# Side-chain requirements of a nanobody against a RelE/StbE family toxin

The chosen site on the RelE/StbE family mRNA interferase toxin from Ignavibacteria posed a problem of mixed chemistry. Nonpolar strand and loop residues lay beside glutamates, so a nanobody had to cover hydrophobic surface while accommodating charged groups that are costly to strip of water. All structures and binding outcomes here were predicted rather than measured, and may be mistaken.

Target sequence: MNKLVLSPHFKKAYKKIVRKIPLLQEQIDSSIKLLEKDIYDVKLKTHKLSGELLGCYACSCGYDCRIIFTIEEEDNVQIILLITIGTHDEIY

Starting nanobody: EVQLQASGGGLVQAGGSLRLSCAASRSLSDYLSTGWYRQAPGKQRELVASILRLGTKNYPDSVKGRFAISRDNAENTVYLQMNSLKPEDTAVYYCNTRDFGLRGFWGQGTQVTVSS

Co-folded model of the target and the binder:
Amino acid sequence: MNKLVLSPHFKKAYKKIVRKIPLLQEQIDSSIKLLEKDIYDVKLKTHKLSGELLGCYACSCGYDCRIIFTIEEEDNVQIILLITIGTHDEIY
Amino acid sequence: EVQLQASGGGLVQAGGSLRLSCAASRSLSDYLSTGWYRQAPGKQRELVASILRLGTKNYPDSVKGRFAISRDNAENTVYLQMNSLKPEDTAVYYCNTRDFGLRGFWGQGTQVTVSS
């Protein structure tokens, strides 16, 4: 199991996207559970970001939905910091 | 808001080395990342190194193996060791820190000039 850490910015962005697109909530919550279990699950389509976001990753959380996060290790525990979530146009 | 002061630039011959320093006015452990960027005249600013909160380091291929980022949390300072310098590394170098919402805070730049 990975250790998930939700940033305050992620918590605000989560509330915003669920309010805007309520049908995504189940898929978002499923993706978050998968990130805790296996960040490379095929359903997540996890990939590295480049350019100014080098060091960050993105995964899918439903149609047109992305979670941005970092992966670090502390004391042999993999730590997944959730930074933000949104639609493709909001993120990119 | 954190204030950043970059220093250590100068003129160096190709193949030489320089070490840049970026001093922060606040604890860097309270931020997502600190990084070094460079911008040459007429070119886009590009990231050359970053260090995340827990110490993970990232480099683009253009400098990988030649540049090394490090952080001294007690001094709130991040360093960039630049080795095997090439004329194409000539640029103004800036340090930047990002908060957990990816908002960036920039320091003043320091000029690095690599002569052939």
């Amino acid at each position: 199991m990975n250790k998930l850490v939700l940033s305050p910015h992620f918590k605000k962005a989560y509330k915003k996207i669920v309010r805007k697109i309520p049908l995504l909530q189940e898929q978002i919550d499923s993706s978050i559970k998968l990130l805790e279990k296996d960040i490379y699950d095929v359903k997540l389509k996890t990939h590295k970001l480049s350019g100014e976001l080098l060091g960050c990753y993105a995964c899918s959380c439903g149609y047109d939905c992305r979670i941005i996060f970092t992966i670090e290790e502390e004391d042999n525990v993999q730590i997944i910091l959730l930074i933000t979530i949104g639609t493709h146009d909001e993120i990119y | 808001e954190v204030q950043l002061q970059a220093s250590g630039g100068g003129l160096v011959q190709a193949g030489g080395s320089l070490r840049l320093s970026c001093a922060a006015s606040r604890s860097l452990s309270d931020y997502l990342s600190t990084g070094w960027y460079r911008q040459a005249p007429g070119k886009q600013r590009e990231l050359v190194a970053s260090i995340l909160r827990l110490g993970t380091k990232n480099y683009p291929d253009s400098v990988k193996g030649r540049f090394a980022i490090s952080r001294d949390n007690a001094e709130n300072t991040v360093y960039l060791q630049m080795n095997s310098l090439k004329p194409e590394d000539t640029a103004v170098y800036y340090c930047n820190t990002r908060d957990f919402g990816l908002r960036g805070f920039w320091g003043q730049g320091t000029q690095v000039t690599v002569s052939s």

Numbering runs sequentially along each chain rather than by an antibody scheme, and residues belong to the nanobody unless assigned to the target. Each trial was compared with the parent sequence, the best design up to that point.

## 1. Leu54→Thr/Asn58→Pro

This CDR2 pair greatly underperformed the parent sequence in silico. Leu54 had rested against target Glu72, Glu74 and Ile79, with a backbone hydrogen bond to that Glu72, while Asn58 had met target Leu54 and Gly55. The variant could not be placed reliably, so its contacts offered no explanation.

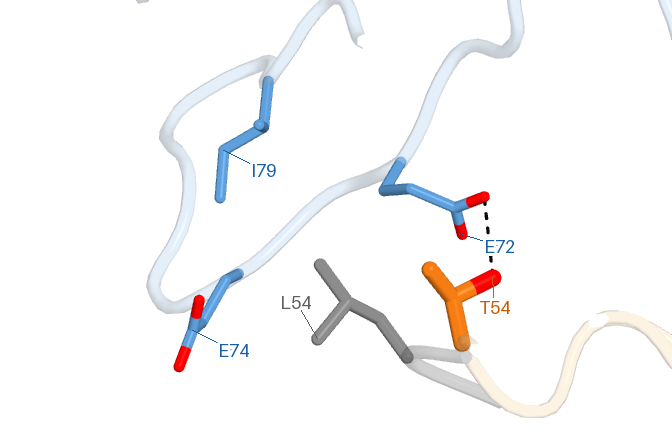
Leu54→Thr beside target Glu72, Glu74 and Ile79, with the old side chain gray, the new one orange and target residues blue. The close-ups each come from a single predicted structure, whose polar contacts are dashed; the text counts only contacts that most of the models share.

## 2. Tyr31→Phe/Gly104→Ser

These swaps, in CDR1 and CDR3 respectively, performed on a par with the parent sequence and were not retained. Neither position touched the target consistently, before or after.

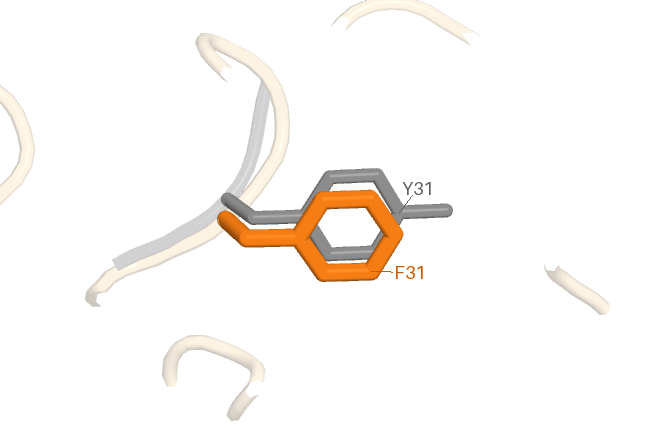
Tyr31→Phe, with no target residue near enough to be drawn.

## 3. Leu32→Phe/Leu54→Phe

The double swap outperformed in silico and became the parent sequence. In CDR1, Leu32 had reached only target Ile83, whereas Phe32 also covered target Cys56 and Thr70. Phe54 kept the backbone bond to target Glu72 and the contact with target Ile79, but left target Glu74. Nearby, Arg53 gained a backbone bond to target Glu72 and contact with target Leu81. Broader burial by the Phe32 ring plausibly helped, although neither swap was tested alone.

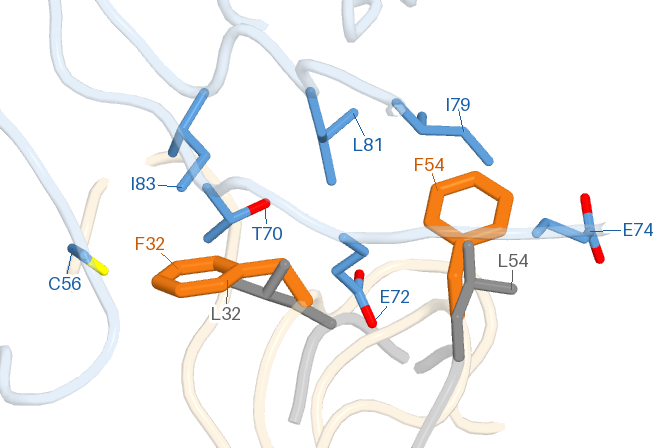
Leu32→Phe/Leu54→Phe among target Cys56, Thr70, Glu72, Ile79 and Ile83.

## 4. Arg53→Lys/Phe54→Arg

In silico, this combination underperformed. Lys53 only grazed target Glu72, losing the backbone bond and the contact with target Leu81. Arg54 preserved the contacts of Phe54 and added a salt bridge to target Glu74. An exposed ion pair competes with water and may have repaid too little of what was lost.

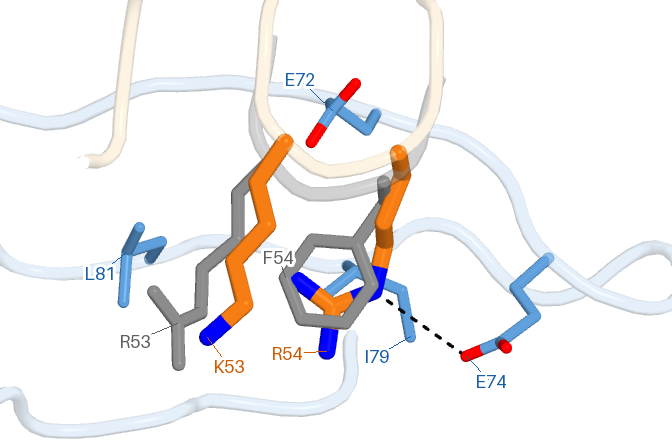
Arg53→Lys/Phe54→Arg near target Glu72, Glu74, Ile79 and Leu81.

## 5. Leu52→Val

Shortening this CDR2 side chain produced a design that underperformed in silico. Valine still met target Thr70 and Glu72, but Arg53 lost its backbone bond to the latter, and Phe54 now touched target Leu81. The shorter, β-branched residue may have seated the loop less favorably.

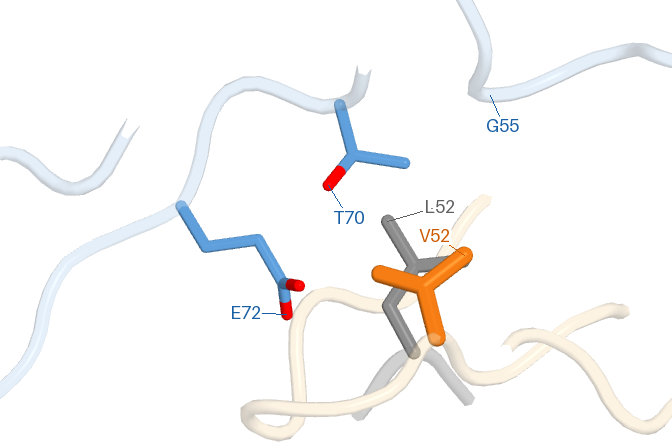
Leu52→Val next to target Gly55, Thr70 and Glu72.

## 6. Leu52→Tyr/Leu102→Asn

The variant underperformed by a wide computed margin. Tyr52 added a hydrogen bond to the backbone of target Leu54 and contact with target Gly55, but Phe32 lost target Cys56 and Thr70, perhaps through crowding. In CDR3, Leu102 had nestled among target Leu53, Ile68, Ile83 and Thr84; Asn102 merely brushed that Ile83. A polar amide probably suited this largely nonpolar patch poorly.

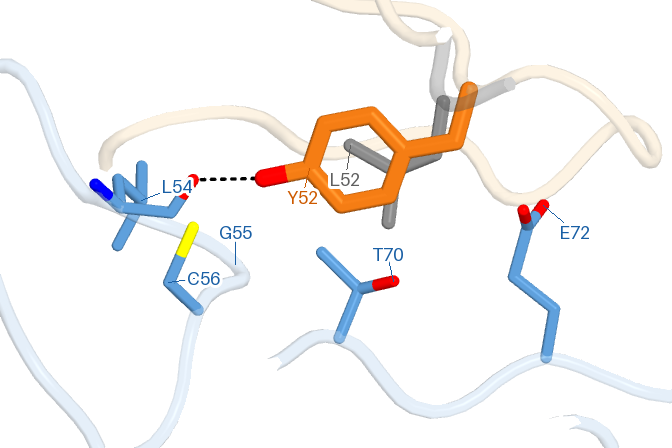
Leu52→Tyr with target Leu54, Gly55, Cys56, Thr70 and Glu72.

## 7. Arg53→Pro

Proline at this CDR2 position outperformed arginine in silico and entered the parent sequence. It maintained contact with target Leu81 while giving up the backbone bond to target Glu72, so the contacts alone did not explain the gain. Its ring may have stiffened the loop in a suitable shape while presenting an uncharged surface to the target leucine.

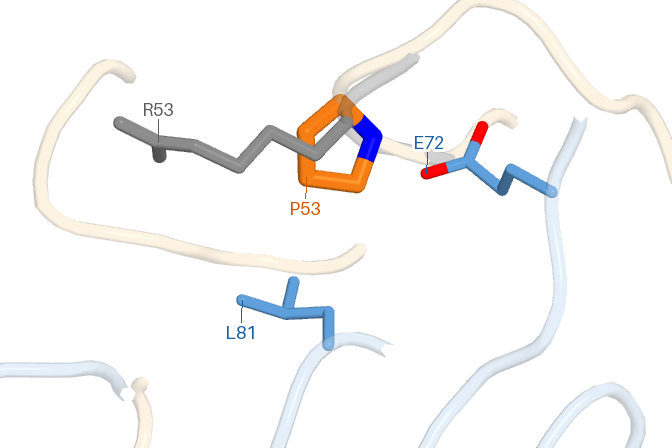
Arg53→Pro near target Glu72 and Leu81.

## 8. Ser33→Leu/Phe100→Tyr

Together these swaps outperformed in silico and were carried into the parent sequence. Ser33, in CDR1, had made no stable contact, while Leu33 lightly touched target Glu52, Leu54 and Cys56. In CDR3, Tyr100 retained phenylalanine's contacts with target Ser7, His9 and Ile83 and its backbone bond to that His9, but lost target Leu81. Framework Tyr37 also lost a hydrogen bond to target Glu52. These changes did not reveal the source of the improvement.

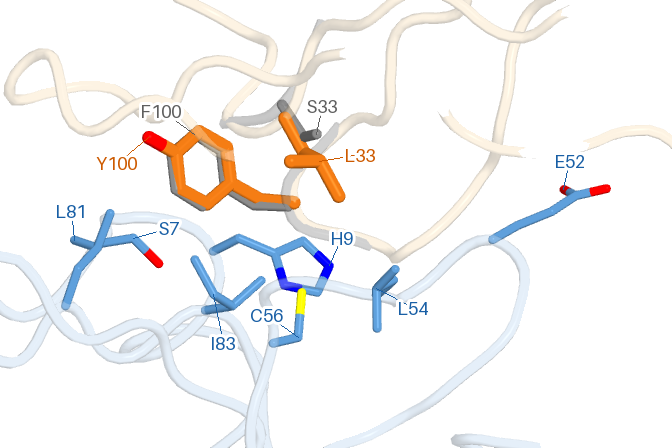
Ser33→Leu/Phe100→Tyr with target Ser7, His9, Glu52, Leu54, Cys56 and Ile83.

## 9. Pro53→Asn/Phe54→Leu

This pair underperformed severely in silico. Asn53 restored the backbone bond to target Glu72 but abandoned target Leu81, while Leu54 kept the same partners as phenylalanine. The recovered bond apparently could not offset reduced nonpolar coverage or a more flexible loop.

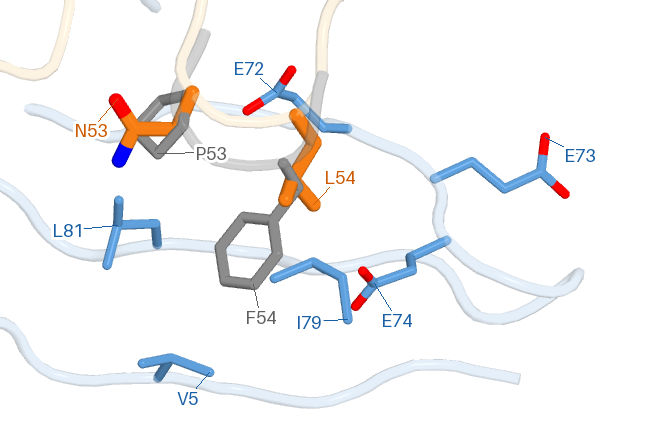
Pro53→Asn/Phe54→Leu beside target Glu72, Ile79 and Leu81.

## 10. Pro53→Val/Leu102→Phe

Although both replacements were hydrophobic, the design greatly underperformed in silico. Val53 only skimmed target Glu72 and Leu81. Phe102 kept target Leu53 and Ile68 and exchanged target Thr84 for Ile83, while Arg98 in CDR3 lost its bond to the backbone of target Glu52. Shape therefore seemed to matter at one or both positions.

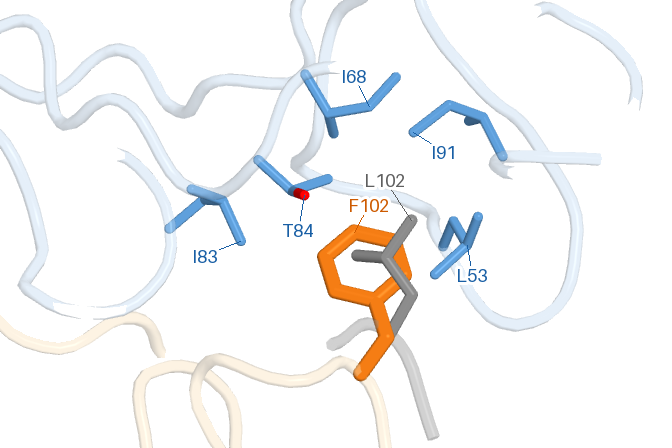
Leu102→Phe among target Leu53, Ile68, Ile83 and Thr84.

## 11. Phe54→Tyr

Tyrosine roughly matched phenylalanine in silico, and the parent sequence stood. It kept the backbone bond and contacts with target Glu72 and Ile79, and also reached target Glu74. The position appeared to tolerate a hydroxyl without profiting from it.

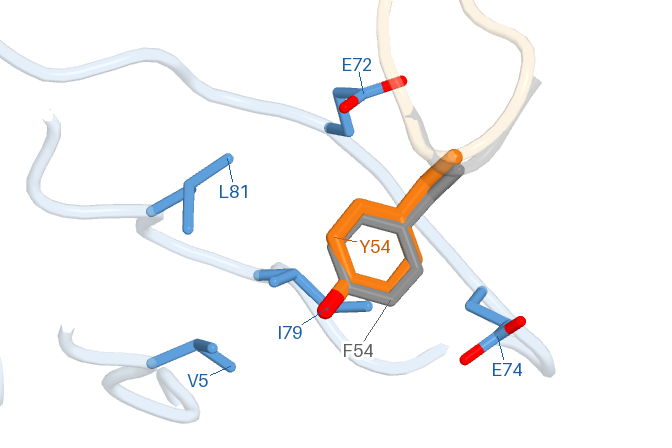
Phe54→Tyr near target Glu72, Glu74 and Ile79.

## 12. Gly55→Asn/Leu102→Val

With these swaps the nanobody underperformed in silico. Asn55 preserved glycine's CDR2 backbone bond to target Glu72. Val102 reached target Leu53 but no longer Ile68 or Thr84, suggesting that it was too short, though a cost of replacing glycine could not be excluded.

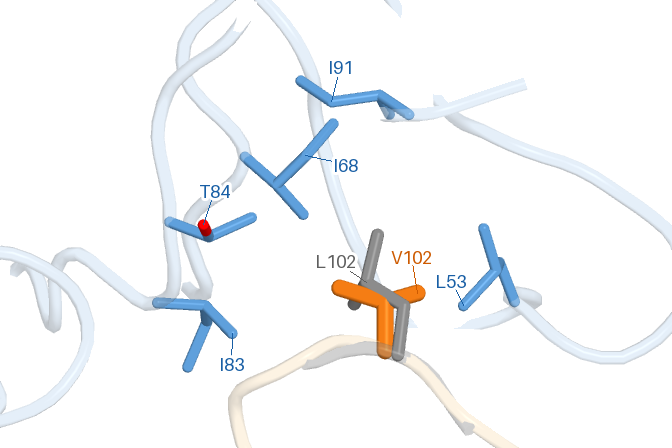
Leu102→Val with target Leu53, Ile68 and Thr84.

## 13. Thr56→Ile/Tyr100→Thr

The computed result was marked underperformance. In CDR2, Ile56 kept the backbone bond to target Glu72 but lacked the hydroxyl that had formed a second hydrogen bond. Thr100 still met target Ser7 and Ile83, but lost both its contact and its backbone bond with target His9. Either loss could have contributed.

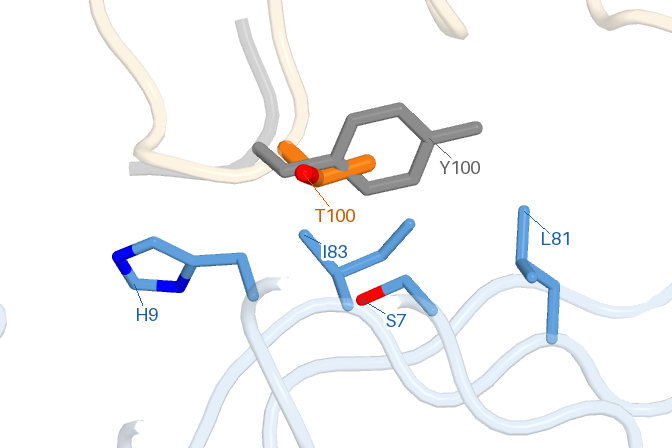
Tyr100→Thr beside target Ser7, His9 and Ile83.

## 14. Phe32→Leu/Tyr100→Phe

Restoring these two starting residues gave a design that greatly underperformed in silico. Leu32 withdrew from target Cys56 and Thr70, keeping only Ile83 there, whereas Phe100 retained tyrosine's contacts and regained target Leu81. This pointed to the missing ring at position 32, as trial 3 had hinted, without isolating its effect.

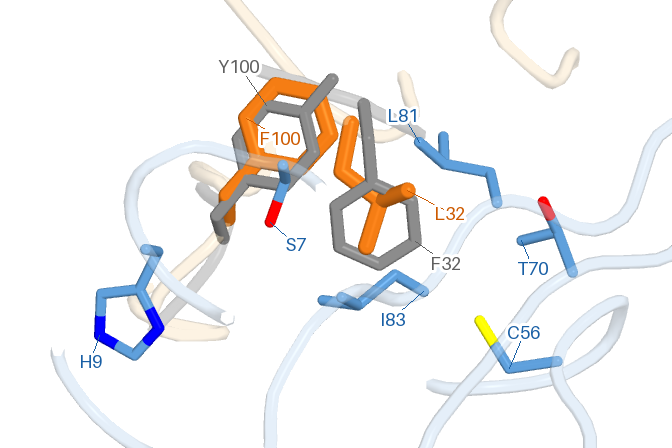
Phe32→Leu/Tyr100→Phe with target His9, Cys56, Thr70, Leu81 and Ile83.

## 15. Tyr100→Pro

On its own, this swap underperformed heavily in silico. Pro100 still touched target His9 but lost the backbone bond to it, along with contact with target Ser7 and Ile83. Proline lacks both an amide hydrogen and the reach of an aromatic ring, and it may also have reshaped CDR3.

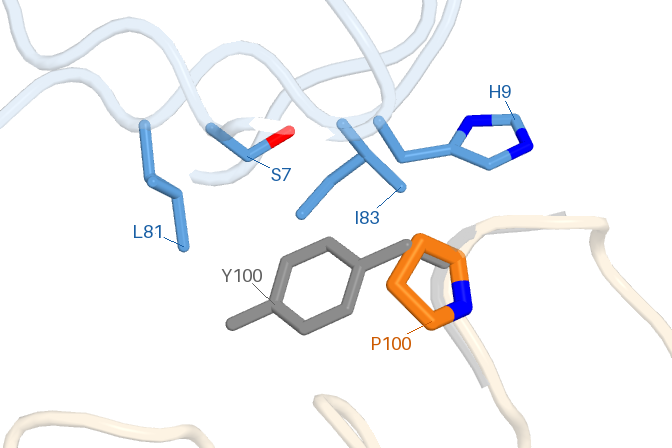
Tyr100→Pro near target Ser7, His9 and Ile83.

## 16. Gly101→Leu/Leu102→Gln

These adjacent CDR3 swaps substantially underperformed the parent sequence in silico. Leu101 leaned on target His9, which glycine had only grazed, but Gln102 kept just target Thr84, leaving target Leu53 and Ile68. Arg98 and framework Trp106 also lost interactions with target Glu52. As with asparagine, a polar amide at position 102 probably covered the nonpolar patch poorly.

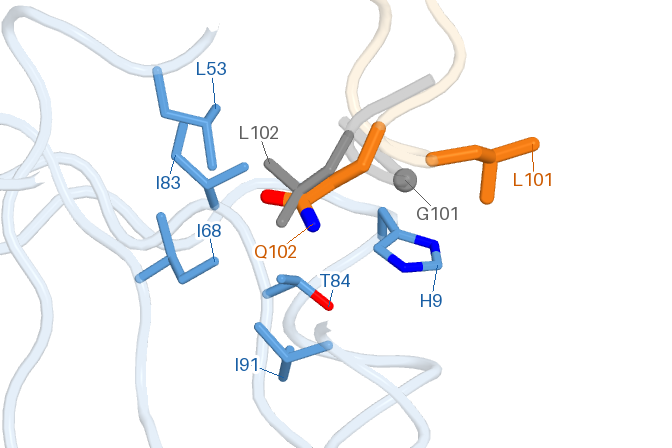
Gly101→Leu/Leu102→Gln with target His9, Leu53, Ile68 and Thr84.

## What the predictions favored

The best design came from trial 8 and carried Leu32→Phe/Ser33→Leu/Arg53→Pro/Leu54→Phe/Phe100→Tyr. It far outperformed the starting nanobody in silico, with a confidently modelled interface.

Final nanobody: EVQLQASGGGLVQAGGSLRLSCAASRSLSDYFLTGWYRQAPGKQRELVASILPFGTKNYPDSVKGRFAISRDNAENTVYLQMNSLKPEDTAVYYCNTRDYGLRGFWGQGTQVTVSS

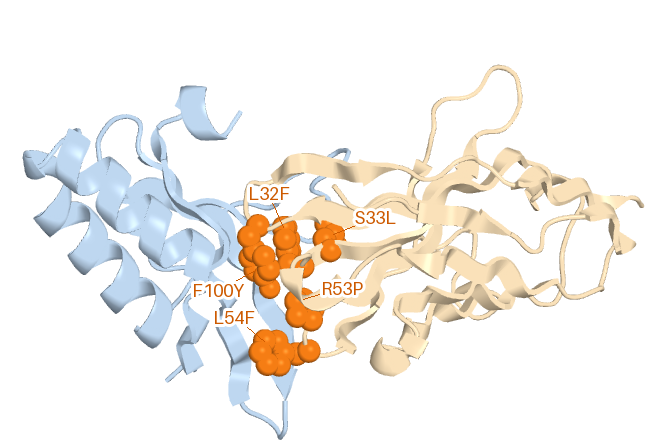
The final complex, with the target pale blue, the nanobody pale orange and side chains differing from the start as orange spheres.

The predictions favored closely fitted nonpolar side chains: Phe32 over target Cys56, Thr70 and Ile83, Leu52 against target Thr70, Pro53 against target Leu81, and Leu102 among target Leu53, Ile68 and Thr84. The leading designs also had phenylalanine or tyrosine at position 54 beside target Ile79, and tyrosine at position 100 across target Ser7, His9 and Ile83. Polar anchoring came from the backbone of residues 54–56 and the Thr56 hydroxyl at target Glu72, and from an Arg98 salt bridge to target Glu52, though arginine was never varied there.

The predictions argued most directly against valine at position 52 and proline at position 100. Every replacement of Leu102, whether polar, shorter or bulkier, also underperformed, but always alongside another swap. Designs that gained a hydrogen bond or salt bridge while surrendering nonpolar contact were likewise disfavored.